The target is a Flavobacterium protein annotated as 3-methyl-2-oxobutanoate hydroxymethyltransferase, possibly one domain of it.

Target sequence: MKKLFFVFFLVTNVIRAQEIEPKNVIENFFNGFHKKDTLALRATTHKDIVMQSVAKTKEGNKVTTESFSNFLKSIKSLPENLVFEERILDYKVQSDGLLAHVWTPYEFYVNGNLSHKGTNSFTLVKEKEQWVIIHIIDTRMR

Its site combines a helix and loop running from Asn70 to Leu82 with nonpolar residues such as Phe33, Phe108 and Val110, and polar ones including Glu66, His116, Arg140 and Arg142. The binder is a 113-residue nanobody whose binding loops are called CDR1, CDR2 and CDR3.

Starting design: DVQLVESGGGLVQPGGSLRLSCAASESGFFTFAMAWYRQGPGEQRELVAVIFMEVVKFYADSVKGRFTISRDNAKNMVYLLMSNLRPEDTAVYYCNRAGEDPWGQGTQVTVSS

In silico complex, binder last:
């Protein structure tokens, strides 16, 4: 009786601990990104996700909006020997239980060499007990 | 419907330079990653260069240090600057969304003495 009760208690705690928090969703996104795993990337995102970037140009800062479906096609098309790592330097998380924001300064490496730096801003919403990314905007700086 | 148009090829001597251009017939056709490929006589099409996230560039070993890929988002143009050209660079060059249809007609580059 004591062993069965102890096992039941551990199982229920493990199940409750398996809820994916906003930071864990972002970690899963980057793991999918580094593995070029488009199914994993899609699983972390809302169907209506907006993806944007901000670049400095000679005419000032320019915002570009990119289709997430085109992003996924591009990831799938990259050569296998193009190995990249977006190294996240910090996760700054805010949440009210329905809306979350994750701020991630990063360094981007290509085949072991620093390519650029920047910051990601992620907005997540809780939909059917699952946190999903609904907006990404990043900066890319040399 | 949408066509990719490559231009800027030609006949050049070894050691010369060329700048290839790629345009899409409709804005927004270019994706997050754009690439240049080439196909030599009797050979399969091979990857030459990729531009990814506007700033991440990747090159085949055979062209690294001699070729530069770039992109002008305002004009929806992709470029390949080729320098120190060699006879083995002779090929039809294509831009593409990483190997997907449709393909353009390409632009011929011939490096000959």

Numbering is sequential along each chain and follows no antibody scheme. Below, residues are the binder's unless assigned to the target. All structures and binding effects here come from computation, not experiment.

In round 1, what do the CDR2 substitutions p.Met53Pro and p.Val56Ile do to the starting design?

Prediction: The pair is predicted to be severely damaging, and the starting design remains the current lead. Met53 lies against target Phe108 and Arg140, with a backbone hydrogen bond to the latter, while Val56 meets target Phe108 and Val110. The variant cannot be placed reliably on the target. Proline may distort the loop, though neither substitution is tested alone.

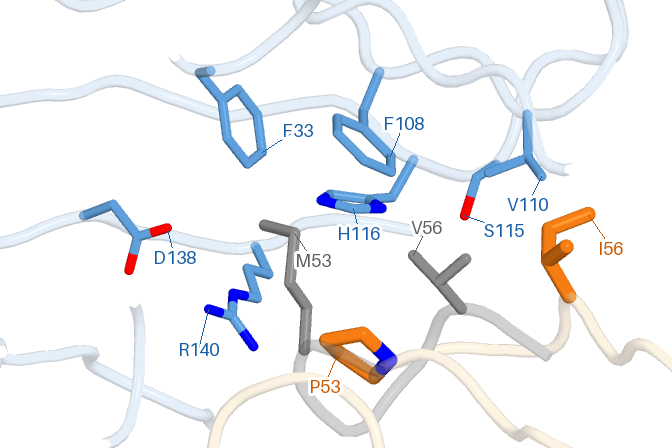
Substitutions p.Met53Pro and p.Val56Ile, with old side chains in gray, new ones in orange, and target residues including Phe108, Val110 and Arg140 in blue. Here and below, any dashes link polar atoms that lie close in one sampled model; only those that persist from model to model count as bonds in the text.

How does round 2 fare with p.Phe58Leu in CDR2 and p.Glu100Trp in CDR3?

Prediction: These are predicted to be tolerated, and the current lead stands. Leu58 keeps the phenylalanine's contacts with target Pro79, Asn81 and Leu82. Trp100 rests on target Lys73 and Ser77, where glutamate only grazed Lys73, but the added contact brings no net gain.

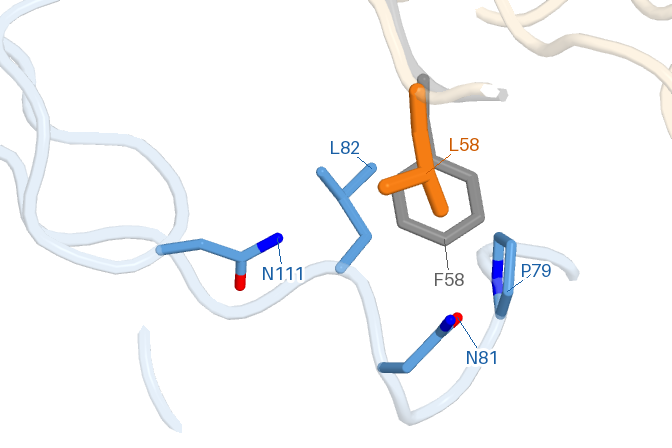
Substitution p.Phe58Leu beside target Pro79, Asn81 and Leu82.

What follows from p.Val55Phe in CDR2 in round 3?

Prediction: This substitution is predicted to be advantageous and enters the current lead. Valine touched only target His116, whereas phenylalanine also reaches target Arg140 and Arg142. A broad ring probably suits the flat faces of histidine and arginine. Next door, Glu54 gains a salt bridge to target Arg140.

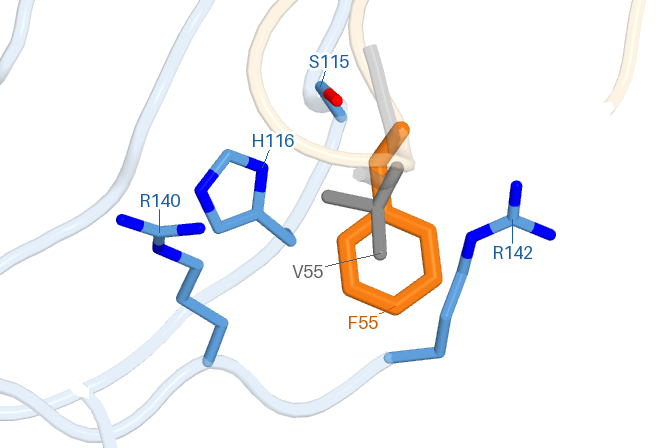
Substitution p.Val55Phe with target His116, Arg140 and Arg142.

Round 4 adds a hydroxyl in CDR1 through p.Phe32Tyr. What is the effect?

Prediction: Tyrosine is predicted to be tolerated and is not carried forward. It keeps the ring's contacts with target Glu66 and Phe71, reaches target Met51, and adds a backbone hydrogen bond with target Glu66 and a hydrogen bond to target Arg140. These bonds may only repay the cost of displacing water.

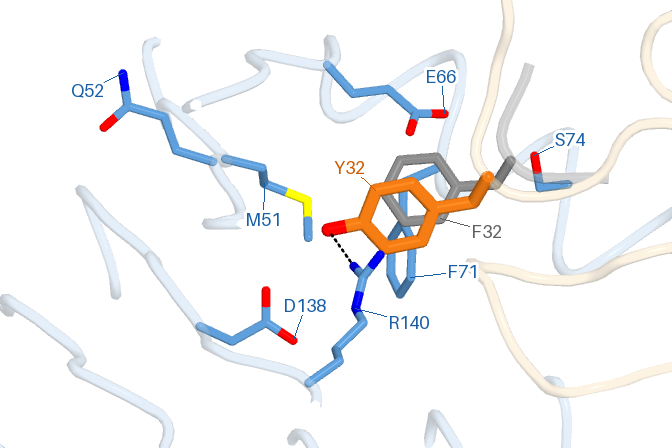
Substitution p.Phe32Tyr among target Met51, Glu66, Phe71 and Arg140.

What happens in round 5, with p.Ala33Met in CDR1 and p.Phe58Trp in CDR2?

Prediction: Together they are predicted to be advantageous, and both join the current lead. Ala33 met only target Ser74; methionine gives up a backbone hydrogen bond there but extends to target Ser77 and Leu78. Trp58 retains the contacts with target Pro79, Asn81 and Leu82 and adds a hydrogen bond to Asn81. Fuller coverage of this helix and loop may explain the gain, which cannot be assigned to either substitution.

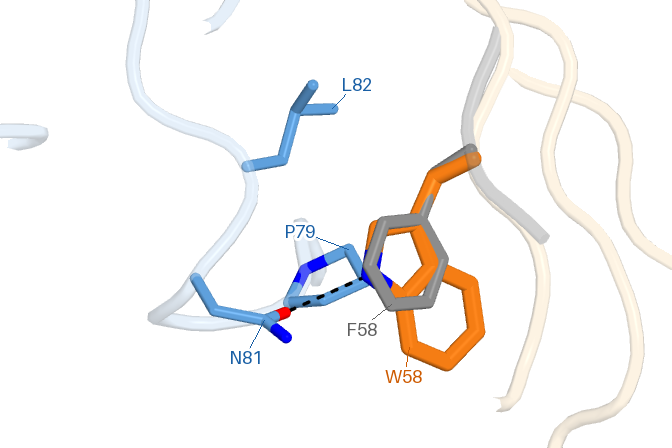
Substitution p.Phe58Trp against target Pro79, Asn81 and Leu82.

How does CDR2 respond to p.Phe52Val, p.Met53Phe, p.Glu54Gln and p.Phe55Leu in round 6?

Prediction: The set is predicted to be damaging and is dropped. Phe52 sat against target Phe33, Ile75 and Leu78, while valine only brushes target Leu78 and Leu82. Gln54 loses the salt bridge to target Arg140, and Leu55 also loses touch with that arginine. Phe53 keeps methionine's partners and adds target Phe33, apparently too little to compensate.

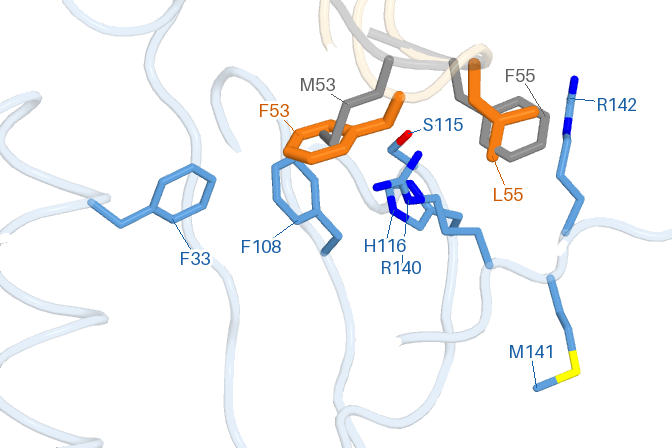
Substitutions p.Met53Phe and p.Phe55Leu with target Phe33, Phe108, His116 and Arg140.

What comes of round 7, which places p.Val50Leu and p.Val56Thr in CDR2?

Prediction: The combination is predicted to be tolerated, leaving the current lead unchanged. Leu50 adds target Leu78 to valine's contact with target Pro79. Thr56 stays on target Val110 but trades target Leu82 and Phe108 for a hydrogen bond to target Ser115. Gains and losses may cancel.

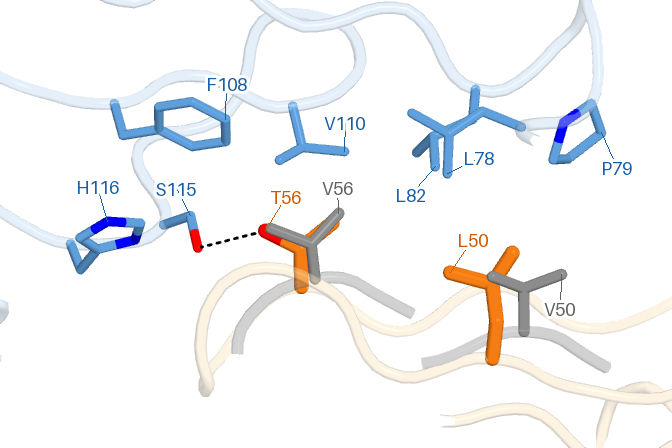
Substitutions p.Val50Leu and p.Val56Thr near target Leu78, Pro79, Val110 and Ser115.

In round 8, what does p.Phe32Asn do in CDR1?

Prediction: Asparagine is predicted to be tolerated, and the current lead keeps Phe32. The smaller, polar side chain still meets target Glu66 and Phe71 but no longer target Met51. With tyrosine also neutral, this position seems to accept varied chemistry.

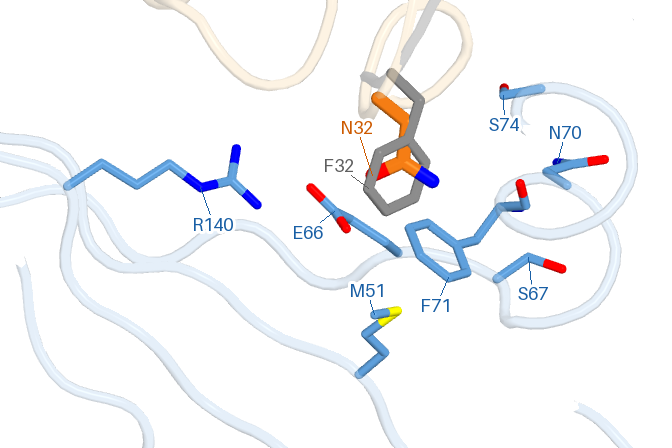
Substitution p.Phe32Asn with target Met51, Glu66 and Phe71.

Round 9 combines p.Phe30Arg, p.Thr31Ser and p.Phe32Asn in CDR1 with p.Val50Leu in CDR2. How does it compare?

Prediction: This group is predicted to be advantageous, and all four pass into the current lead. Arg30 rests on target Thr64, where phenylalanine had no stable partner. Ser31 hydrogen-bonds to target Glu66, which threonine hardly reached. Asn32 leaves target Met51 and Phe71 and hydrogen-bonds to target Glu66 and Arg140, while Leu50 again adds target Leu78. Glu54 loses its salt bridge. Since Asn32 and Leu50 each appeared in a neutral round, the benefit may depend on a polar network forming around target Glu66, but no substitution can be singled out.

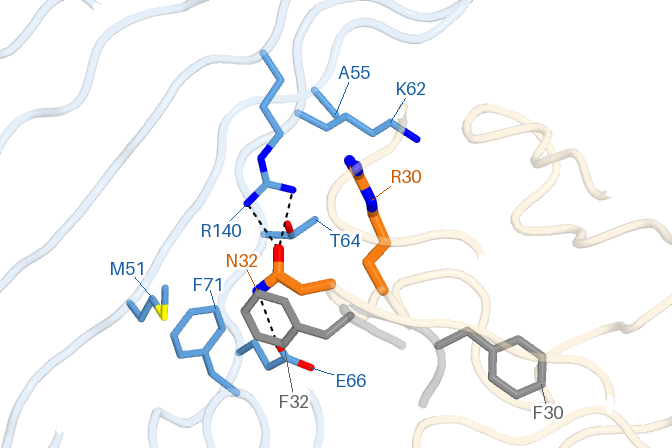
Substitutions p.Phe30Arg and p.Phe32Asn beside target Thr64, Glu66 and Arg140.

What about round 10, with p.Arg30Tyr in CDR1, p.Phe52Ile and p.Met53Leu in CDR2, and p.Arg97Tyr in CDR3?

Prediction: They are jointly predicted to be damaging, so none is kept. Tyr30 still meets target Thr64, and Tyr97 stays on target Asn70 while adding a backbone hydrogen bond with target Ser74. The likelier cause lies in CDR2. Phe52 engaged target Phe33, Phe71, Ile75 and Leu78, but isoleucine merely skims Leu78 and Leu82 of the target. Leu53 keeps target Arg140 and loses target Phe33 and Phe108.

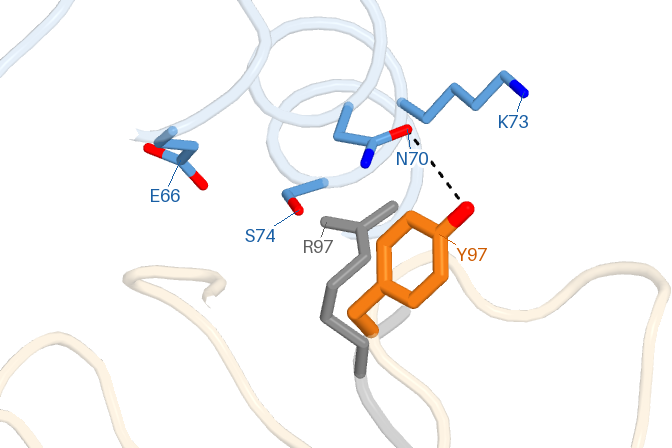
Substitution p.Arg97Tyr alongside target Asn70, Lys73 and Ser74.

Round 11 puts a negative charge in CDR2 with p.Phe55Glu. What results?

Prediction: Glutamate is predicted to be damaging, and Phe55 stays. The new side chain forms a salt bridge with target Arg142 but gives up the ring's contacts with target His116, Arg140 and Met141. Even beside arginines, broad contact appears to be worth more than a complementary charge.

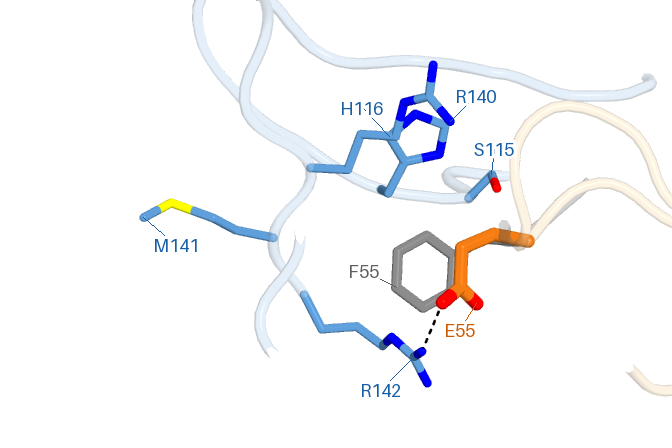
Substitution p.Phe55Glu with target His116, Arg140, Met141 and Arg142.

How do p.Ser31Pro in CDR1 and p.Glu54Asp in CDR2 perform in round 12?

Prediction: The two are predicted to be tolerated and are not adopted. Pro31 exchanges serine's hydrogen bond to target Glu66 for contact with target Thr64, and Arg30 shifts into a salt bridge with that glutamate. Asp54 forms a salt bridge with target Arg140, which Glu54 scarcely contacted. The new charge pairs may offset the lost bond.

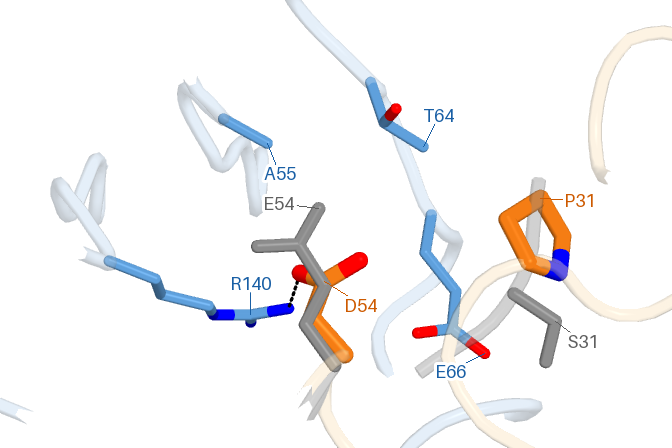
Substitutions p.Ser31Pro and p.Glu54Asp near target Thr64, Glu66 and Arg140.

What is the effect of p.Leu50Met in CDR2 in round 13?

Prediction: It is predicted to be damaging, so the current lead retains leucine. Leu50 touches target Leu78 and Pro79, whereas methionine holds only Leu78. Elsewhere, Arg30 loses target Thr64 and Met33 regains target Ser77. Valine also reached target Pro79, which suggests that a branched aliphatic side chain fits this spot better.

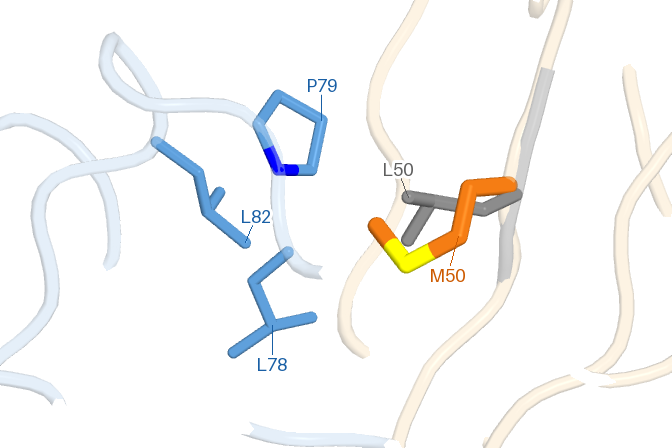
Substitution p.Leu50Met beside target Leu78, Pro79 and Leu82.

Round 14 brings p.Leu50Phe, p.Phe52Tyr and p.Phe55Val in CDR2, plus p.Arg97Lys in CDR3. What is the outcome?

Prediction: The set is predicted to be severely damaging and is discarded. No dependable binding arrangement emerges, so new contacts cannot explain the result. Larger side chains at positions 50 and 52 might crowd their shared partner, target Leu78, and Val55 reverses an earlier gain. Lysine may also fail to reproduce the hydrogen bond from Arg97 to the backbone of target Asn70.

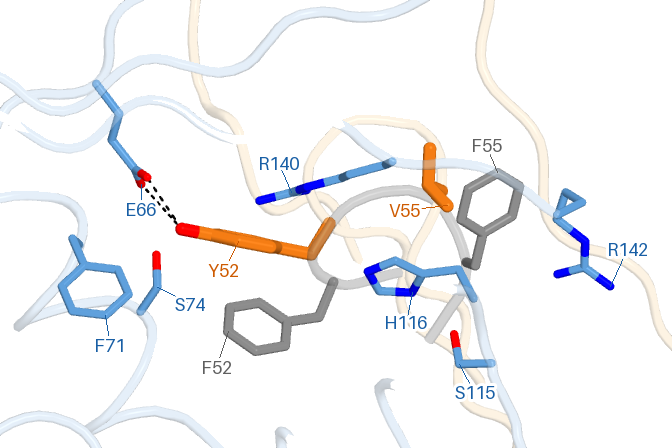
Substitutions p.Phe52Tyr and p.Phe55Val with target Phe71, His116, Arg140 and Arg142.

In round 15, how does p.Phe55Tyr in CDR2 compare with the current lead?

Prediction: Tyrosine is predicted to be tolerated, and phenylalanine remains in place. Both rings contact target His116, Arg140, Met141 and Arg142. The aromatic face seems to do the work, with the hydroxyl making little difference.

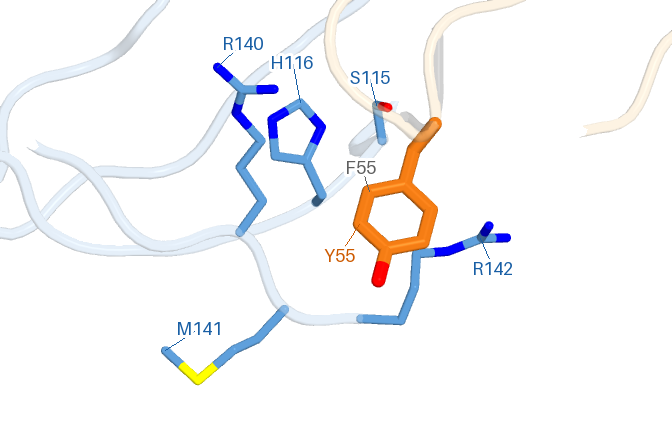
Substitution p.Phe55Tyr against target His116, Arg140, Met141 and Arg142.

What does round 16 yield with p.Leu50Phe and p.Phe52Pro in CDR2?

Prediction: This pairing is predicted to be highly damaging and goes no further. Leu50 and Phe52 covered nonpolar target residues including Phe33, Ile75, Leu78 and Pro79, but the variant's position on the target is too uncertain to describe. Proline removes the aromatic ring and restricts the backbone, and Phe50 may be too bulky; either could contribute.

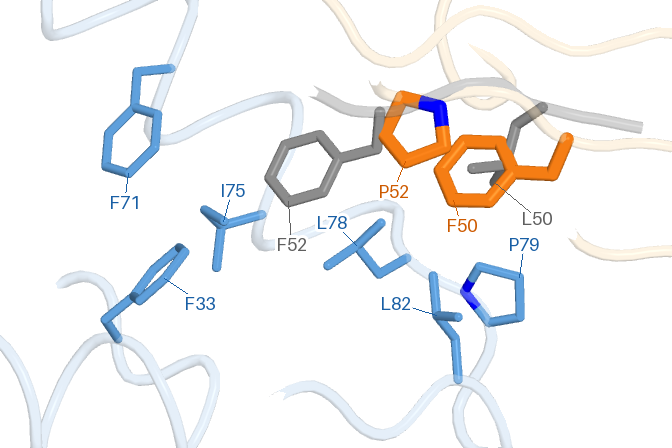
Substitutions p.Leu50Phe and p.Phe52Pro among target Phe33, Phe71, Ile75, Leu78 and Pro79.

How does round 17 turn out, with p.Ser31Arg in CDR1 and p.Arg97Ser in CDR3?

Prediction: The exchange is predicted to be tolerated, and the current lead holds. Arg31 loses serine's hydrogen bond to target Glu66 and makes only glancing contacts. Ser97 gives up target Asn70 and just grazes target Ser74. Arg30 moves onto target Glu66 and Asn70, perhaps making up for both losses.

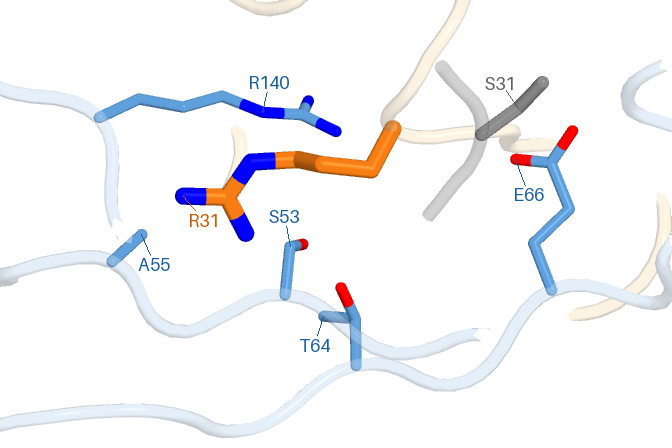
Substitution p.Ser31Arg near target Thr64, Glu66 and Arg140.

The best design overall comes from round 9 and is predicted to bind far better than the starting design, with a confidently modelled interface. It carries p.Phe30Arg, p.Thr31Ser, p.Phe32Asn, p.Ala33Met, p.Val50Leu, p.Val55Phe and p.Phe58Trp.

Final design: DVQLVESGGGLVQPGGSLRLSCAASESGFRSNMMAWYRQGPGEQRELVALIFMEFVKWYADSVKGRFTISRDNAKNMVYLLMSNLRPEDTAVYYCNRAGEDPWGQGTQVTVSS

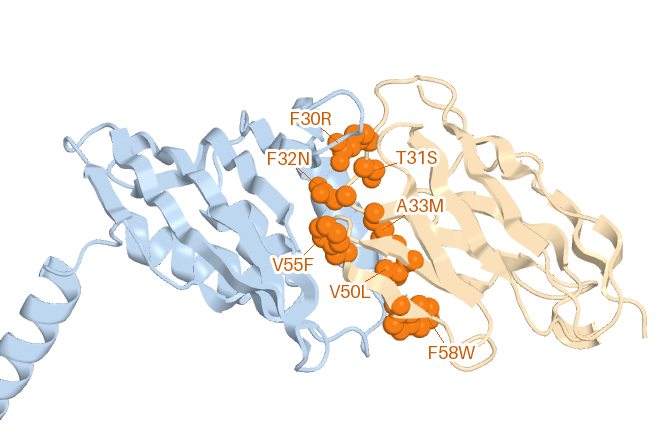
The whole final complex, with the target in pale blue, the binder in pale orange, and side chains that differ from the start as orange spheres.

What does this target want from a binder?

The predictions favor a largely hydrophobic CDR2. The clearest evidence, from single substitutions, supports phenylalanine or tyrosine at position 55, against target His116, Arg140 and Arg142, and leucine over methionine at position 50, against target Leu78 and Pro79. Combined substitutions suggest keeping Phe52 and Met53 on the nonpolar surface around target Phe33, and pairing Met33 with Trp58 along the target's helix and loop. In CDR1, polar side chains around target Glu66 are favored as part of a group, although positions 31 and 32 accept alternatives, as do positions 97 and 100 in CDR3.

The predictions argue against trading the ring at position 55 for a negative charge. Less directly, they disfavor replacing Phe52, placing proline at position 52 or 53, and putting phenylalanine at position 50. An extra hydrogen bond or salt bridge is not by itself enough to improve predicted binding.